Client: The target is small ribosomal subunit protein bS20 from Mycoplasma: MPNILSNAKSLKKDKARRLVRIAAKKNLKRVIDKSLESKDISLVYKTLDSQLSRGIIKKNKCNRLKARYASRINGLK

The starting antibody Fv, numbered sequentially along each chain, is: VH: EVQLVESGPGLVQPSQSLSITCTVSGFSLSIHNIHWVRQSPGKGLEWLGVIFWFGGTGYNAAFISRLSITKDNSKSQVFFKMNSLQPNDTAVYYCDREPNPDVDSDYWGQGTLVTVSA VL: DVLMTQSPLSLPVSLGDQASISCRSSQTNEDDGGLNYLEWYLQKPGQSPKLLIYKSSIRLYGVPDRFSGSGSGTDFTLKISRVEAEDLGVYYCFQESVDGDTFGGGTKLEIK

In silico complex, binder last:
Amino acid sequence: MPNILSNAKSLKKDKARRLVRIAAKKNLKRVIDKSLESKDISLVYKTLDSQLSRGIIKKNKCNRLKARYASRINGLK
Amino acid sequence: EVQLVESGPGLVQPSQSLSITCTVSGFSLSIHNIHWVRQSPGKGLEWLGVIFWFGGTGYNAAFISRLSITKDNSKSQVFFKMNSLQPNDTAVYYCDREPNPDVDSDYWGQGTLVTVSA
Amino acid sequence: DVLMTQSPLSLPVSLGDQASISCRSSQTNEDDGGLNYLEWYLQKPGQSPKLLIYKSSIRLYGVPDRFSGSGSGTDFTLKISRVEAEDLGVYYCFQESVDGDTFGGGTKLEIK
Repeated sequence: MPNILSNAKSLKKDKARRLVRIAAKKNLKRVIDKSLESKDISLVYKTLDSQLSRGIIKKNKCNRLKARYASRINGLK
Repeated sequence: EVQLVESGPGLVQPSQSLSITCTVSGFSLSIHNIHWVRQSPGKGLEWLGVIFWFGGTGYNAAFISRLSITKDNSKSQVFFKMNSLQPNDTAVYYCDREPNPDVDSDYWGQGTLVTVSA
Repeated sequence: DVLMTQSPLSLPVSLGDQASISCRSSQTNEDDGGLNYLEWYLQKPGQSPKLLIYKSSIRLYGVPDRFSGSGSGTDFTLKISRVEAEDLGVYYCFQESVDGDTFGGGTKLEIK
């Protein structure tokens, strides 16, 4: 019985983490779409920095996403 | 007019550190990203890392524990440091500038051979 | 890490032939916007590599239109419609992802 209860608890934590990541991904996509229209990267950087500080993304990923979206918004690579 | 030139030690003893300086001209490091790539007969091209215009870095996971990339925009220099070299780190090391794809190509240095003695 | 597998390893051709080079990744490199960060490089003998194609299908400035890139997800192809002597060398695919950047093993385009 302990293994069954431990497994259910682990599955609940995994689902909660997945939901947080999904919500963050959707929010970032929405912010990027807005920033492409407005040609203003500042909210994308703020959103990525917030995700980094909350542990949703790692430093390498944060830096790479900043570079990619700056390029798209400024018309660079 | 755009140039990148790698300057490295040539020969390195096992377990020592490697330092390579990439000196750039004809463009600004404050608006361009610089990648580091090496090439060896056994492994072909390997991406090592990048330093972005804003100073952030990205590293190949296999190298992240022993690799550091920094830069000095005012000196037009990028610094590559890798610790704990072994003979299989023998390669030609390149720095390269990402293109502005609508207006120019990528630019690579000539590469610098680094040999780690057995 | 994303693994990049190129085929063939060697591609002998006659000048004027069409050439086709395949690259397969172990996982998709699409971002949340559906973009494929897949690049093709050519390294001619004795030279540094040079970028030909980025975002799977867009030719870099100055690259002849006989080069074309296609594909999505995990399967990508570089085609050369009529091989010229200046096209000989080793072709590498390269993926950019937030999980890591990786070169393929290379495909040598050479004369029969």

Consultant: All structures and binding effects here are predictions from modelled interfaces, not measurements.

Client: The first variant changes heavy-chain phenylalanine 54 to glutamate and tyrosine 59 to asparagine. Phe54 packs against the target's Asn63, Lys66 and Ala67, and Tyr59 has a backbone hydrogen bond with its Asn60. Does affinity improve?

Consultant: No, predicted affinity drops, and no reliable pose emerges. Losing two rings from CDR-H2 may remove useful packing surface, though either swap could be responsible.

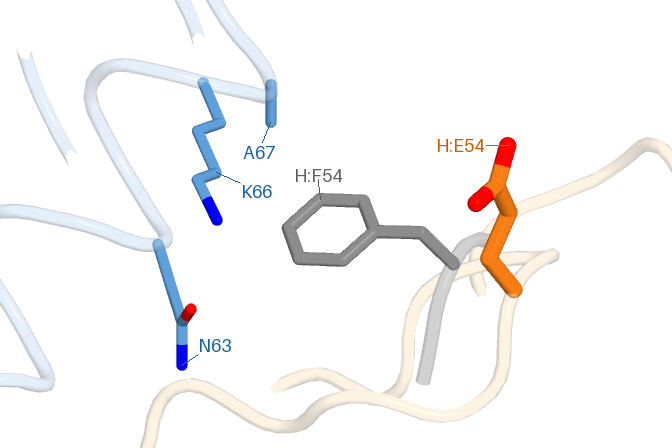
Heavy-chain phenylalanine 54 to glutamate, overlaid on the parent's pose by target Asn63, Lys66 and Ala67, with the old side chain gray, the new orange and the target blue. These views use one predicted model apiece and draw its polar contacts as dashes; the text counts only contacts that most of the models share.

Client: Would heavy-chain tryptophan 53 to histidine and glycine 56 to serine compromise the hold? Trp53 grazes the target's Tyr45 and Ala70, and Gly56 its Asn63.

Consultant: Yes, they likely compromise it. The placement is too uncertain to read contacts, and the slight original ones don't explain the loss.

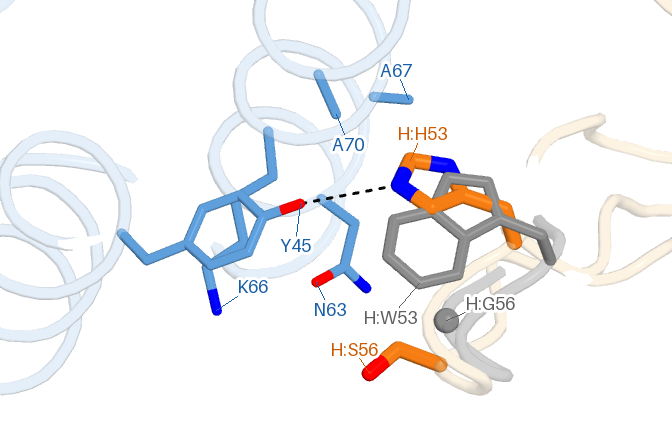
Heavy-chain tryptophan 53 to histidine and glycine 56 to serine, with target Tyr45, Asn63, Lys66, Ala67 and Ala70.

Client: Heavy-chain Gly58 only brushes the target's Asn60. After heavy-chain glycine 58 to alanine, again with glycine 56 to serine, how well does it bind?

Consultant: Probably less well than the parent, with no dependable pose. Glycine allows backbone bends that other residues resist, so position 56, shared with the last variant, may need that freedom.

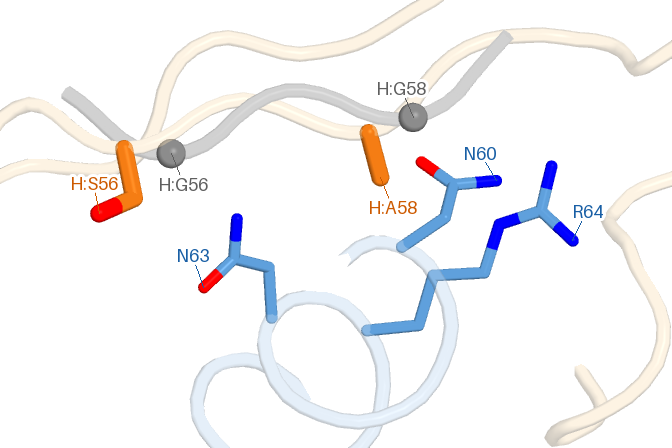
Heavy-chain glycine 58 to alanine and glycine 56 to serine, with target Asn60, Asn63 and Arg64.

Client: Is the binder improved by heavy-chain glutamate 98 to tryptophan and light-chain valine 98 to glutamine? The glutamate has no consistent contact, while the valine rests against the target's Lys61 and Leu65.

Consultant: It appears not; predicted binding worsens and the pose is unresolved. Polar glutamine may suit that leucine and lysine stem poorly, or tryptophan may disturb CDR-H3.

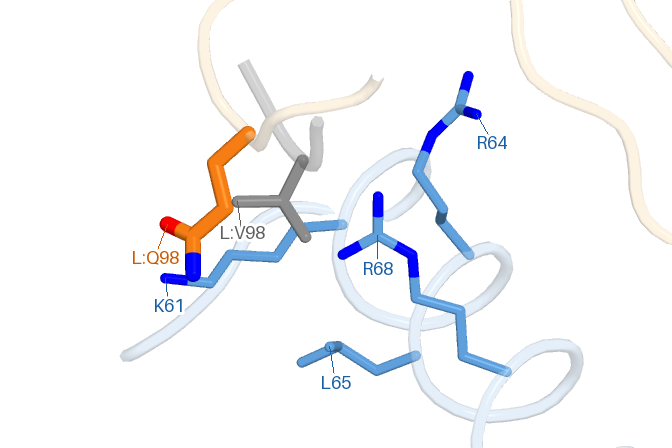
Light-chain valine 98 to glutamine, overlaid on the parent's pose by target Lys61, Arg64, Leu65 and Arg68.

Client: Could you tell me whether heavy-chain phenylalanine 52 to serine and light-chain aspartate 32 to glutamine improve affinity? Phe52 lies against the target's Asn63, Arg64 and Ala67; Asp32 skims its Lys25 and Lys29.

Consultant: No, computed affinity falls, without a trustworthy pose. I suspect the lost ring, since serine covers far less of the target's helix.

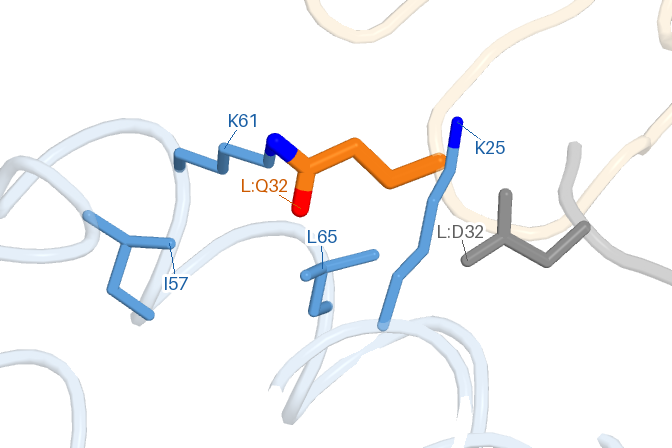
Light-chain aspartate 32 to glutamine, overlaid on the parent's pose by target Lys25, Ile57, Lys61 and Leu65.

Client: Both heavy-chain phenylalanines pack on that helix around Ala67. Would phenylalanine 52 to tryptophan and phenylalanine 54 to lysine weaken the hold?

Consultant: Yes, that is likely, and the model settles on no placement. Tryptophan may be too bulky, and lysine brings positive charge near the target's Lys66.

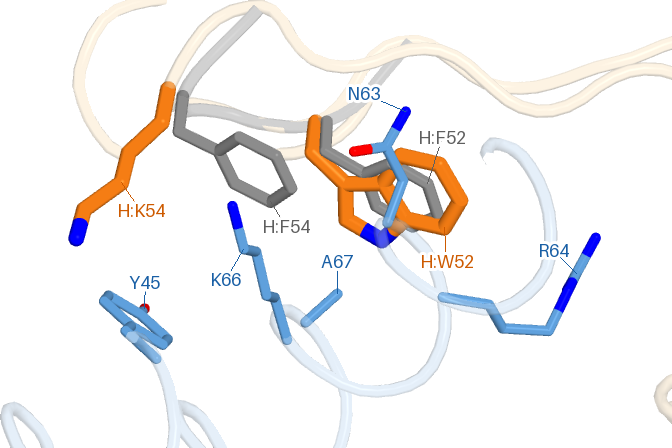
Heavy-chain phenylalanine 52 to tryptophan and phenylalanine 54 to lysine, overlaid on the parent's pose by target Tyr45, Asn63, Arg64, Lys66 and Ala67.

Client: Next come heavy-chain phenylalanine 54 to isoleucine, heavy-chain proline 101 to glutamate and light-chain aspartate 32 to valine. Pro101 packs against the target's Lys77; the others touch it as described. How well does this bind?

Consultant: Probably less well than before. Without a credible pose I cannot separate the swaps, though removing proline could loosen CDR-H3.

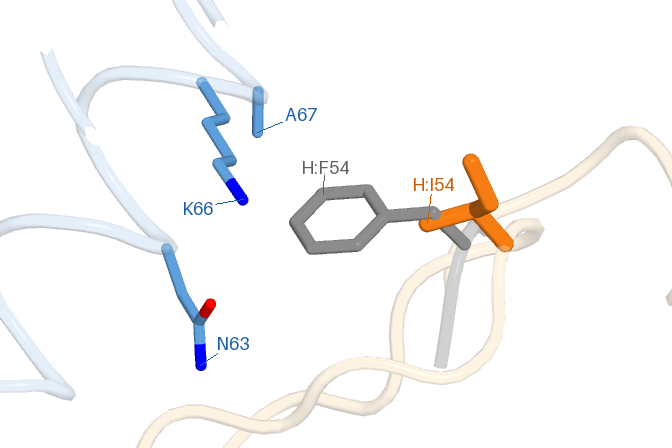
Heavy-chain phenylalanine 54 to isoleucine, overlaid on the parent's pose by target Asn63, Lys66 and Ala67.

Client: Light-chain Ser97 lightly touches the target's Arg64 and Arg68. Is the binder improved by light-chain serine 97 to arginine with heavy-chain glycine 56 to serine?

Consultant: It appears not; modelled binding worsens, with no clear pose. Arginine may be repelled by the target's arginines, but every variant with heavy-chain Ser56 has lost ground, so that remains a suspect.

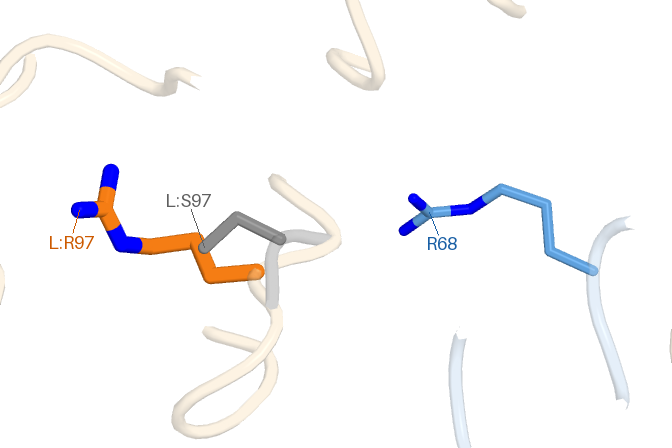
Light-chain serine 97 to arginine, with target Arg68.

Client: Do heavy-chain glycine 58 to alanine and light-chain leucine 35 to isoleucine improve affinity? The old residues just reach the target's Asn60 and Arg72, respectively.

Consultant: Yes, predicted affinity improves, and this becomes the parent. Ala58 now packs against Asn60, and Ile35 against Arg72. An added methyl and a shifted branch plausibly fill small gaps, though their shares are unknown. Alanine's earlier setback may therefore have come from heavy-chain Ser56.

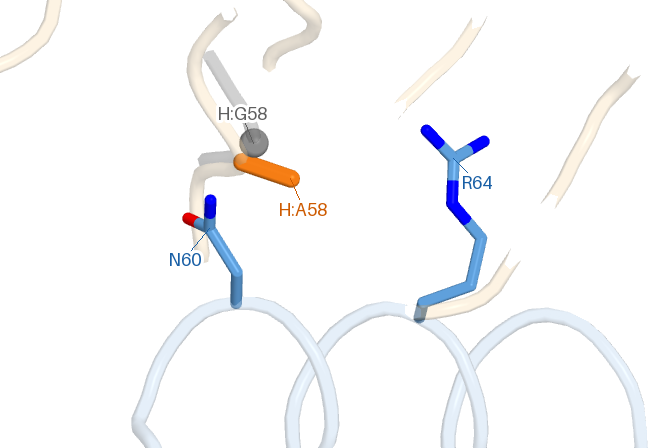
Heavy-chain glycine 58 to alanine, with target Asn60 and Arg64.

Client: Would heavy-chain phenylalanine 54 to tyrosine and light-chain glycine 100 to tyrosine compromise the hold? Phe54 retains its original packing, and Gly100 grazes the target's Arg64.

Consultant: Yes, the hold likely weakens. Tyr54 keeps the packing and adds hydrogen bonding to the target's Asn63, while Tyr100 still only grazes Arg64. Heavy-chain Trp53 gains packing on Ala70. Light-chain Glu96 gains a salt bridge to Arg68 and Asp99 a backbone hydrogen bond with Asn60, but Val98 leaves Leu65. These contacts don't readily explain the decline: extra hydrogen bonds guarantee nothing.

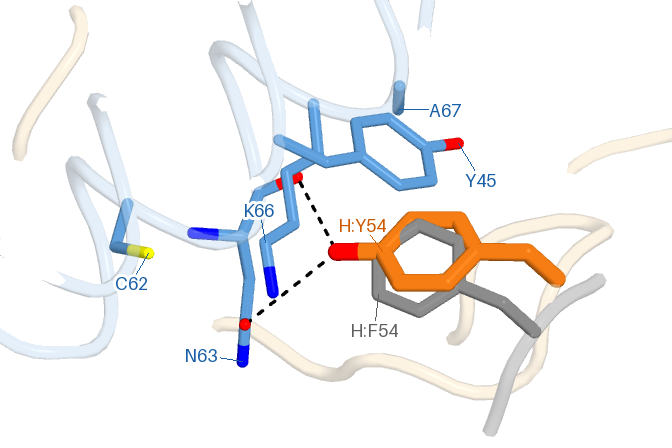
Heavy-chain phenylalanine 54 to tyrosine, with target Tyr45, Cys62, Asn63, Lys66 and Ala67.

Client: Heavy-chain Thr57 has a backbone hydrogen bond with the target's Asn63, and light-chain Asp101 a salt bridge with its Arg64. After threonine 57 to tyrosine and aspartate 101 to tryptophan, how well does it bind?

Consultant: Probably far less well, with no convincing pose. Large rings may crowd these close polar contacts, and the charge pairing is forfeited.

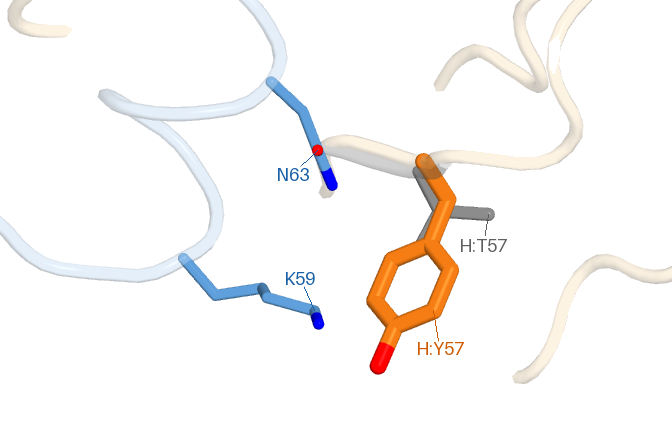
Heavy-chain threonine 57 to tyrosine, with target Lys59 and Asn63.

Client: Is the binder improved by heavy-chain phenylalanine 54 to isoleucine with light-chain glycine 100 to glutamate? Phe54 still covers the target's Asn63, Lys66 and Ala67, and Gly100 skims its Arg64.

Consultant: It appears so in the model, and both swaps carry forward. Ile54 packs on Lys66 and Ala67, while Glu100 only skims Arg64. Heavy-chain Trp53 gains packing on Ala70 and a hydrogen bond to Ser71. Light-chain Glu96 trades its backbone hydrogen bond with Arg68 for a salt bridge, Asp31 loses its bridge to Arg72, and Val98 leaves Leu65.

Compact isoleucine may let the loop settle, and glutamate may complement this basic surface at a distance. Isoleucine's earlier loss could reflect its companions or the different parent.

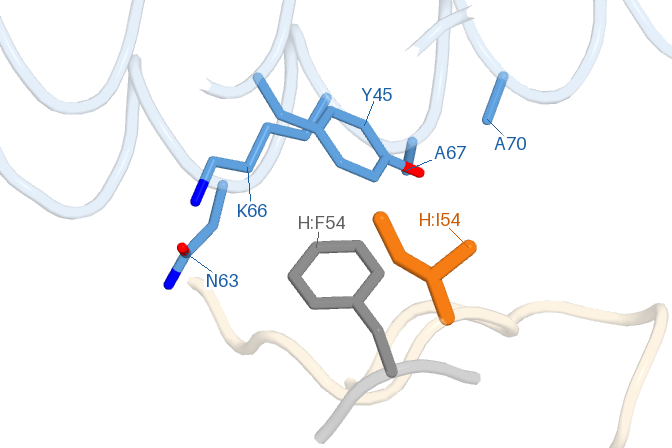
Heavy-chain phenylalanine 54 to isoleucine, with target Tyr45, Asn63, Lys66, Ala67 and Ala70.

Client: Does affinity improve with heavy-chain tyrosine 59 to glutamate, light-chain aspartate 99 to glutamate and light-chain aspartate 101 to proline? Tyr59 and Asp99 have backbone hydrogen bonds with the target's Asn60, and Asp101 pairs with its Arg64.

Consultant: No, predicted affinity drops sharply and the pose is undetermined. Proline cannot pair with arginine and may distort CDR-L3, while the other swaps could unsettle the fit around Asn60.

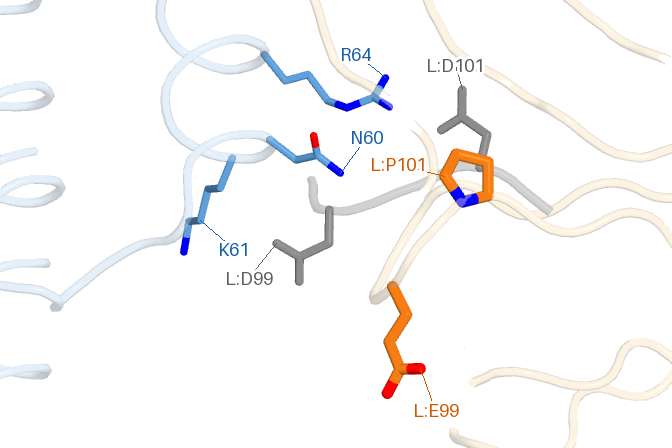
Light-chain aspartate 99 to glutamate and aspartate 101 to proline, overlaid on the parent's pose by target Asn60, Lys61 and Arg64.

Client: Would light-chain aspartate 31 to tyrosine, glutamate 96 to lysine and aspartate 101 to serine compromise the hold? Asp31 now lacks a stable contact. Glu96 packs on the target's Arg64 and forms salt bridges with it and Arg68, and Asp101 also bridges to Arg64.

Consultant: Unlikely; the hold probably stays about the same, and the parent is retained. Tyr31 finds no lasting partner, Lys96 has a backbone hydrogen bond with Arg68, and Ser101 hydrogen-bonds to Arg64. Heavy-chain Pro101 regains packing on Lys77. These contacts may offset the lost salt bridges, which seem replaceable.

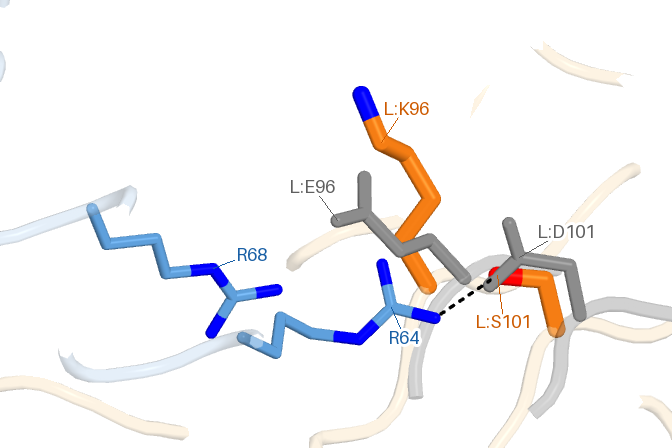
Light-chain glutamate 96 to lysine and aspartate 101 to serine, with target Arg64 and Arg68.

Client: After heavy-chain phenylalanine 52 to leucine and light-chain aspartate 101 to glutamate, how well does it bind? Both old residues meet the target's Arg64, and Phe52 also its Asn63 and Ala67.

Consultant: Probably much less well, with no reliable placement. Leucine lacks the flat ring, and glutamate keeps the charge but lengthens the reach. Since serine is tolerated at 101, fit may matter more than charge there.

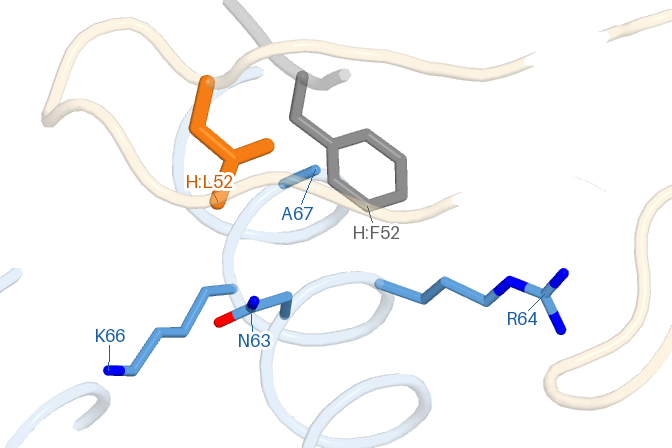
Heavy-chain phenylalanine 52 to leucine, with target Asn63, Arg64, Lys66 and Ala67.

Client: Is the binder improved by heavy-chain tryptophan 53 to histidine, light-chain aspartate 32 to valine and light-chain serine 97 to histidine? Trp53 packs on the target's Ala70 and hydrogen-bonds to its Ser71. Asp32 has no persistent contact, and Ser97 has a backbone hydrogen bond with the target's Arg64.

Consultant: It appears so; predicted binding strengthens, making this the parent. His53 keeps the bond to Ser71 and adds one to the backbone of Ala67. His97 preserves the bond with Arg64, Val32 brushes Tyr69, and light-chain Val98 regains Leu65. The smaller polar ring at 53 may fit the helix better, but no swap is isolated, and His53 and Val32 each appear earlier in losing combinations.

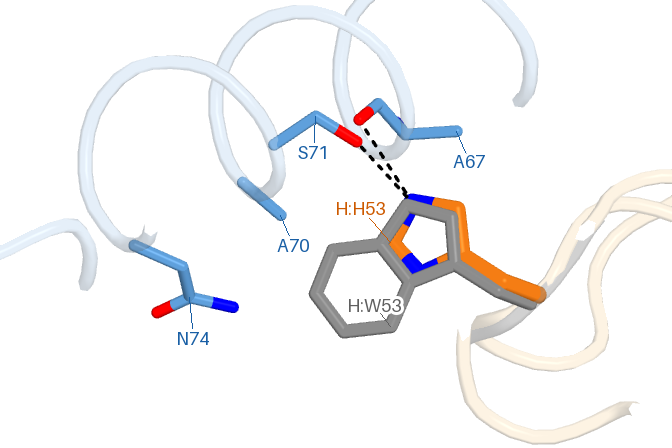
Heavy-chain tryptophan 53 to histidine, with target Ala67, Ala70, Ser71 and Asn74.

Client: Do heavy-chain alanine 58 to threonine, heavy-chain tyrosine 59 to phenylalanine and light-chain aspartate 99 to leucine improve affinity? All three meet the target's Asn60, Ala58 by packing and the others through backbone hydrogen bonds.

Consultant: No, computed affinity falls steeply, leaving no dependable pose. Backbone bonds could survive such swaps in principle, so these side chains may help position the loops.

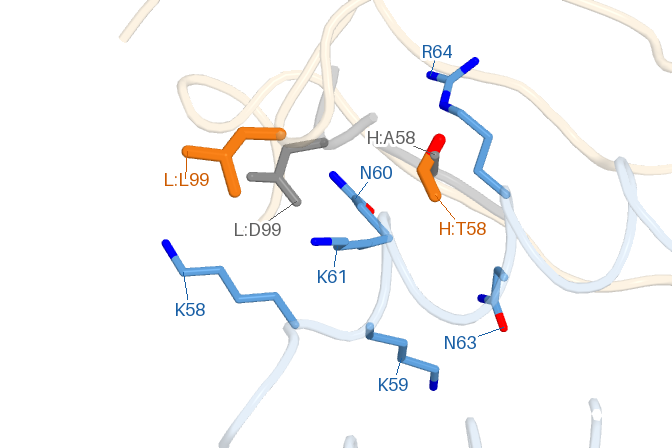
Light-chain aspartate 99 to leucine and heavy-chain alanine 58 to threonine, overlaid on the parent's pose by target Lys58, Lys59, Asn60, Lys61, Asn63 and Arg64.

Client: Which design is best overall?

Consultant: The current parent, carrying heavy-chain His53, Ile54 and Ala58 and light-chain Val32, Ile35, His97 and Glu100. It is predicted to bind far better than the start, with moderate confidence in the interface.

Its sequence is: VH: EVQLVESGPGLVQPSQSLSITCTVSGFSLSIHNIHWVRQSPGKGLEWLGVIFHIGGTAYNAAFISRLSITKDNSKSQVFFKMNSLQPNDTAVYYCDREPNPDVDSDYWGQGTLVTVSA VL: DVLMTQSPLSLPVSLGDQASISCRSSQTNEDVGGINYLEWYLQKPGQSPKLLIYKSSIRLYGVPDRFSGSGSGTDFTLKISRVEAEDLGVYYCFQEHVDEDTFGGGTKLEIK

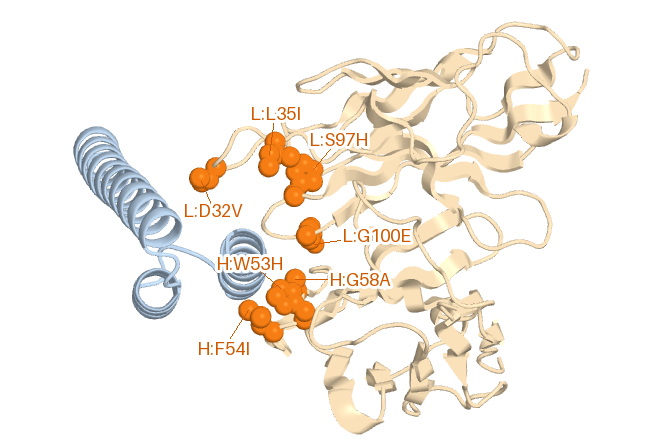
The final complex, with the target pale blue, the binder pale orange and side chains that differ from the start as orange spheres.

Client: What does this target want from a binder?

Consultant: The predictions favor gripping its basic helix from Asn60 to Ser71 with CDR-H2 and CDR-L3. On the heavy chain, they favor phenylalanine at 52 against Asn63, Arg64 and Ala67, a hydrogen-bonding histidine at 53, and a compact hydrophobe at 54. Gly56, Thr57, Ala58 and Tyr59 suit the approach to Asn60 and Asn63.

On the light chain, they favor Val98 against Lys61 and Leu65, His97 and Asp99 for backbone bonds, and a short polar residue at 101 facing Arg64. Acidic Asp31 and Glu96 complement the arginines but appear replaceable.

They argue against replacing heavy-chain Phe52 or Gly56, putting charge at heavy-chain 54, using bulky residues or proline at light-chain 101, and changing several partners of Asn60 together. Each caution rests on combined swaps, so individual blame remains an inference.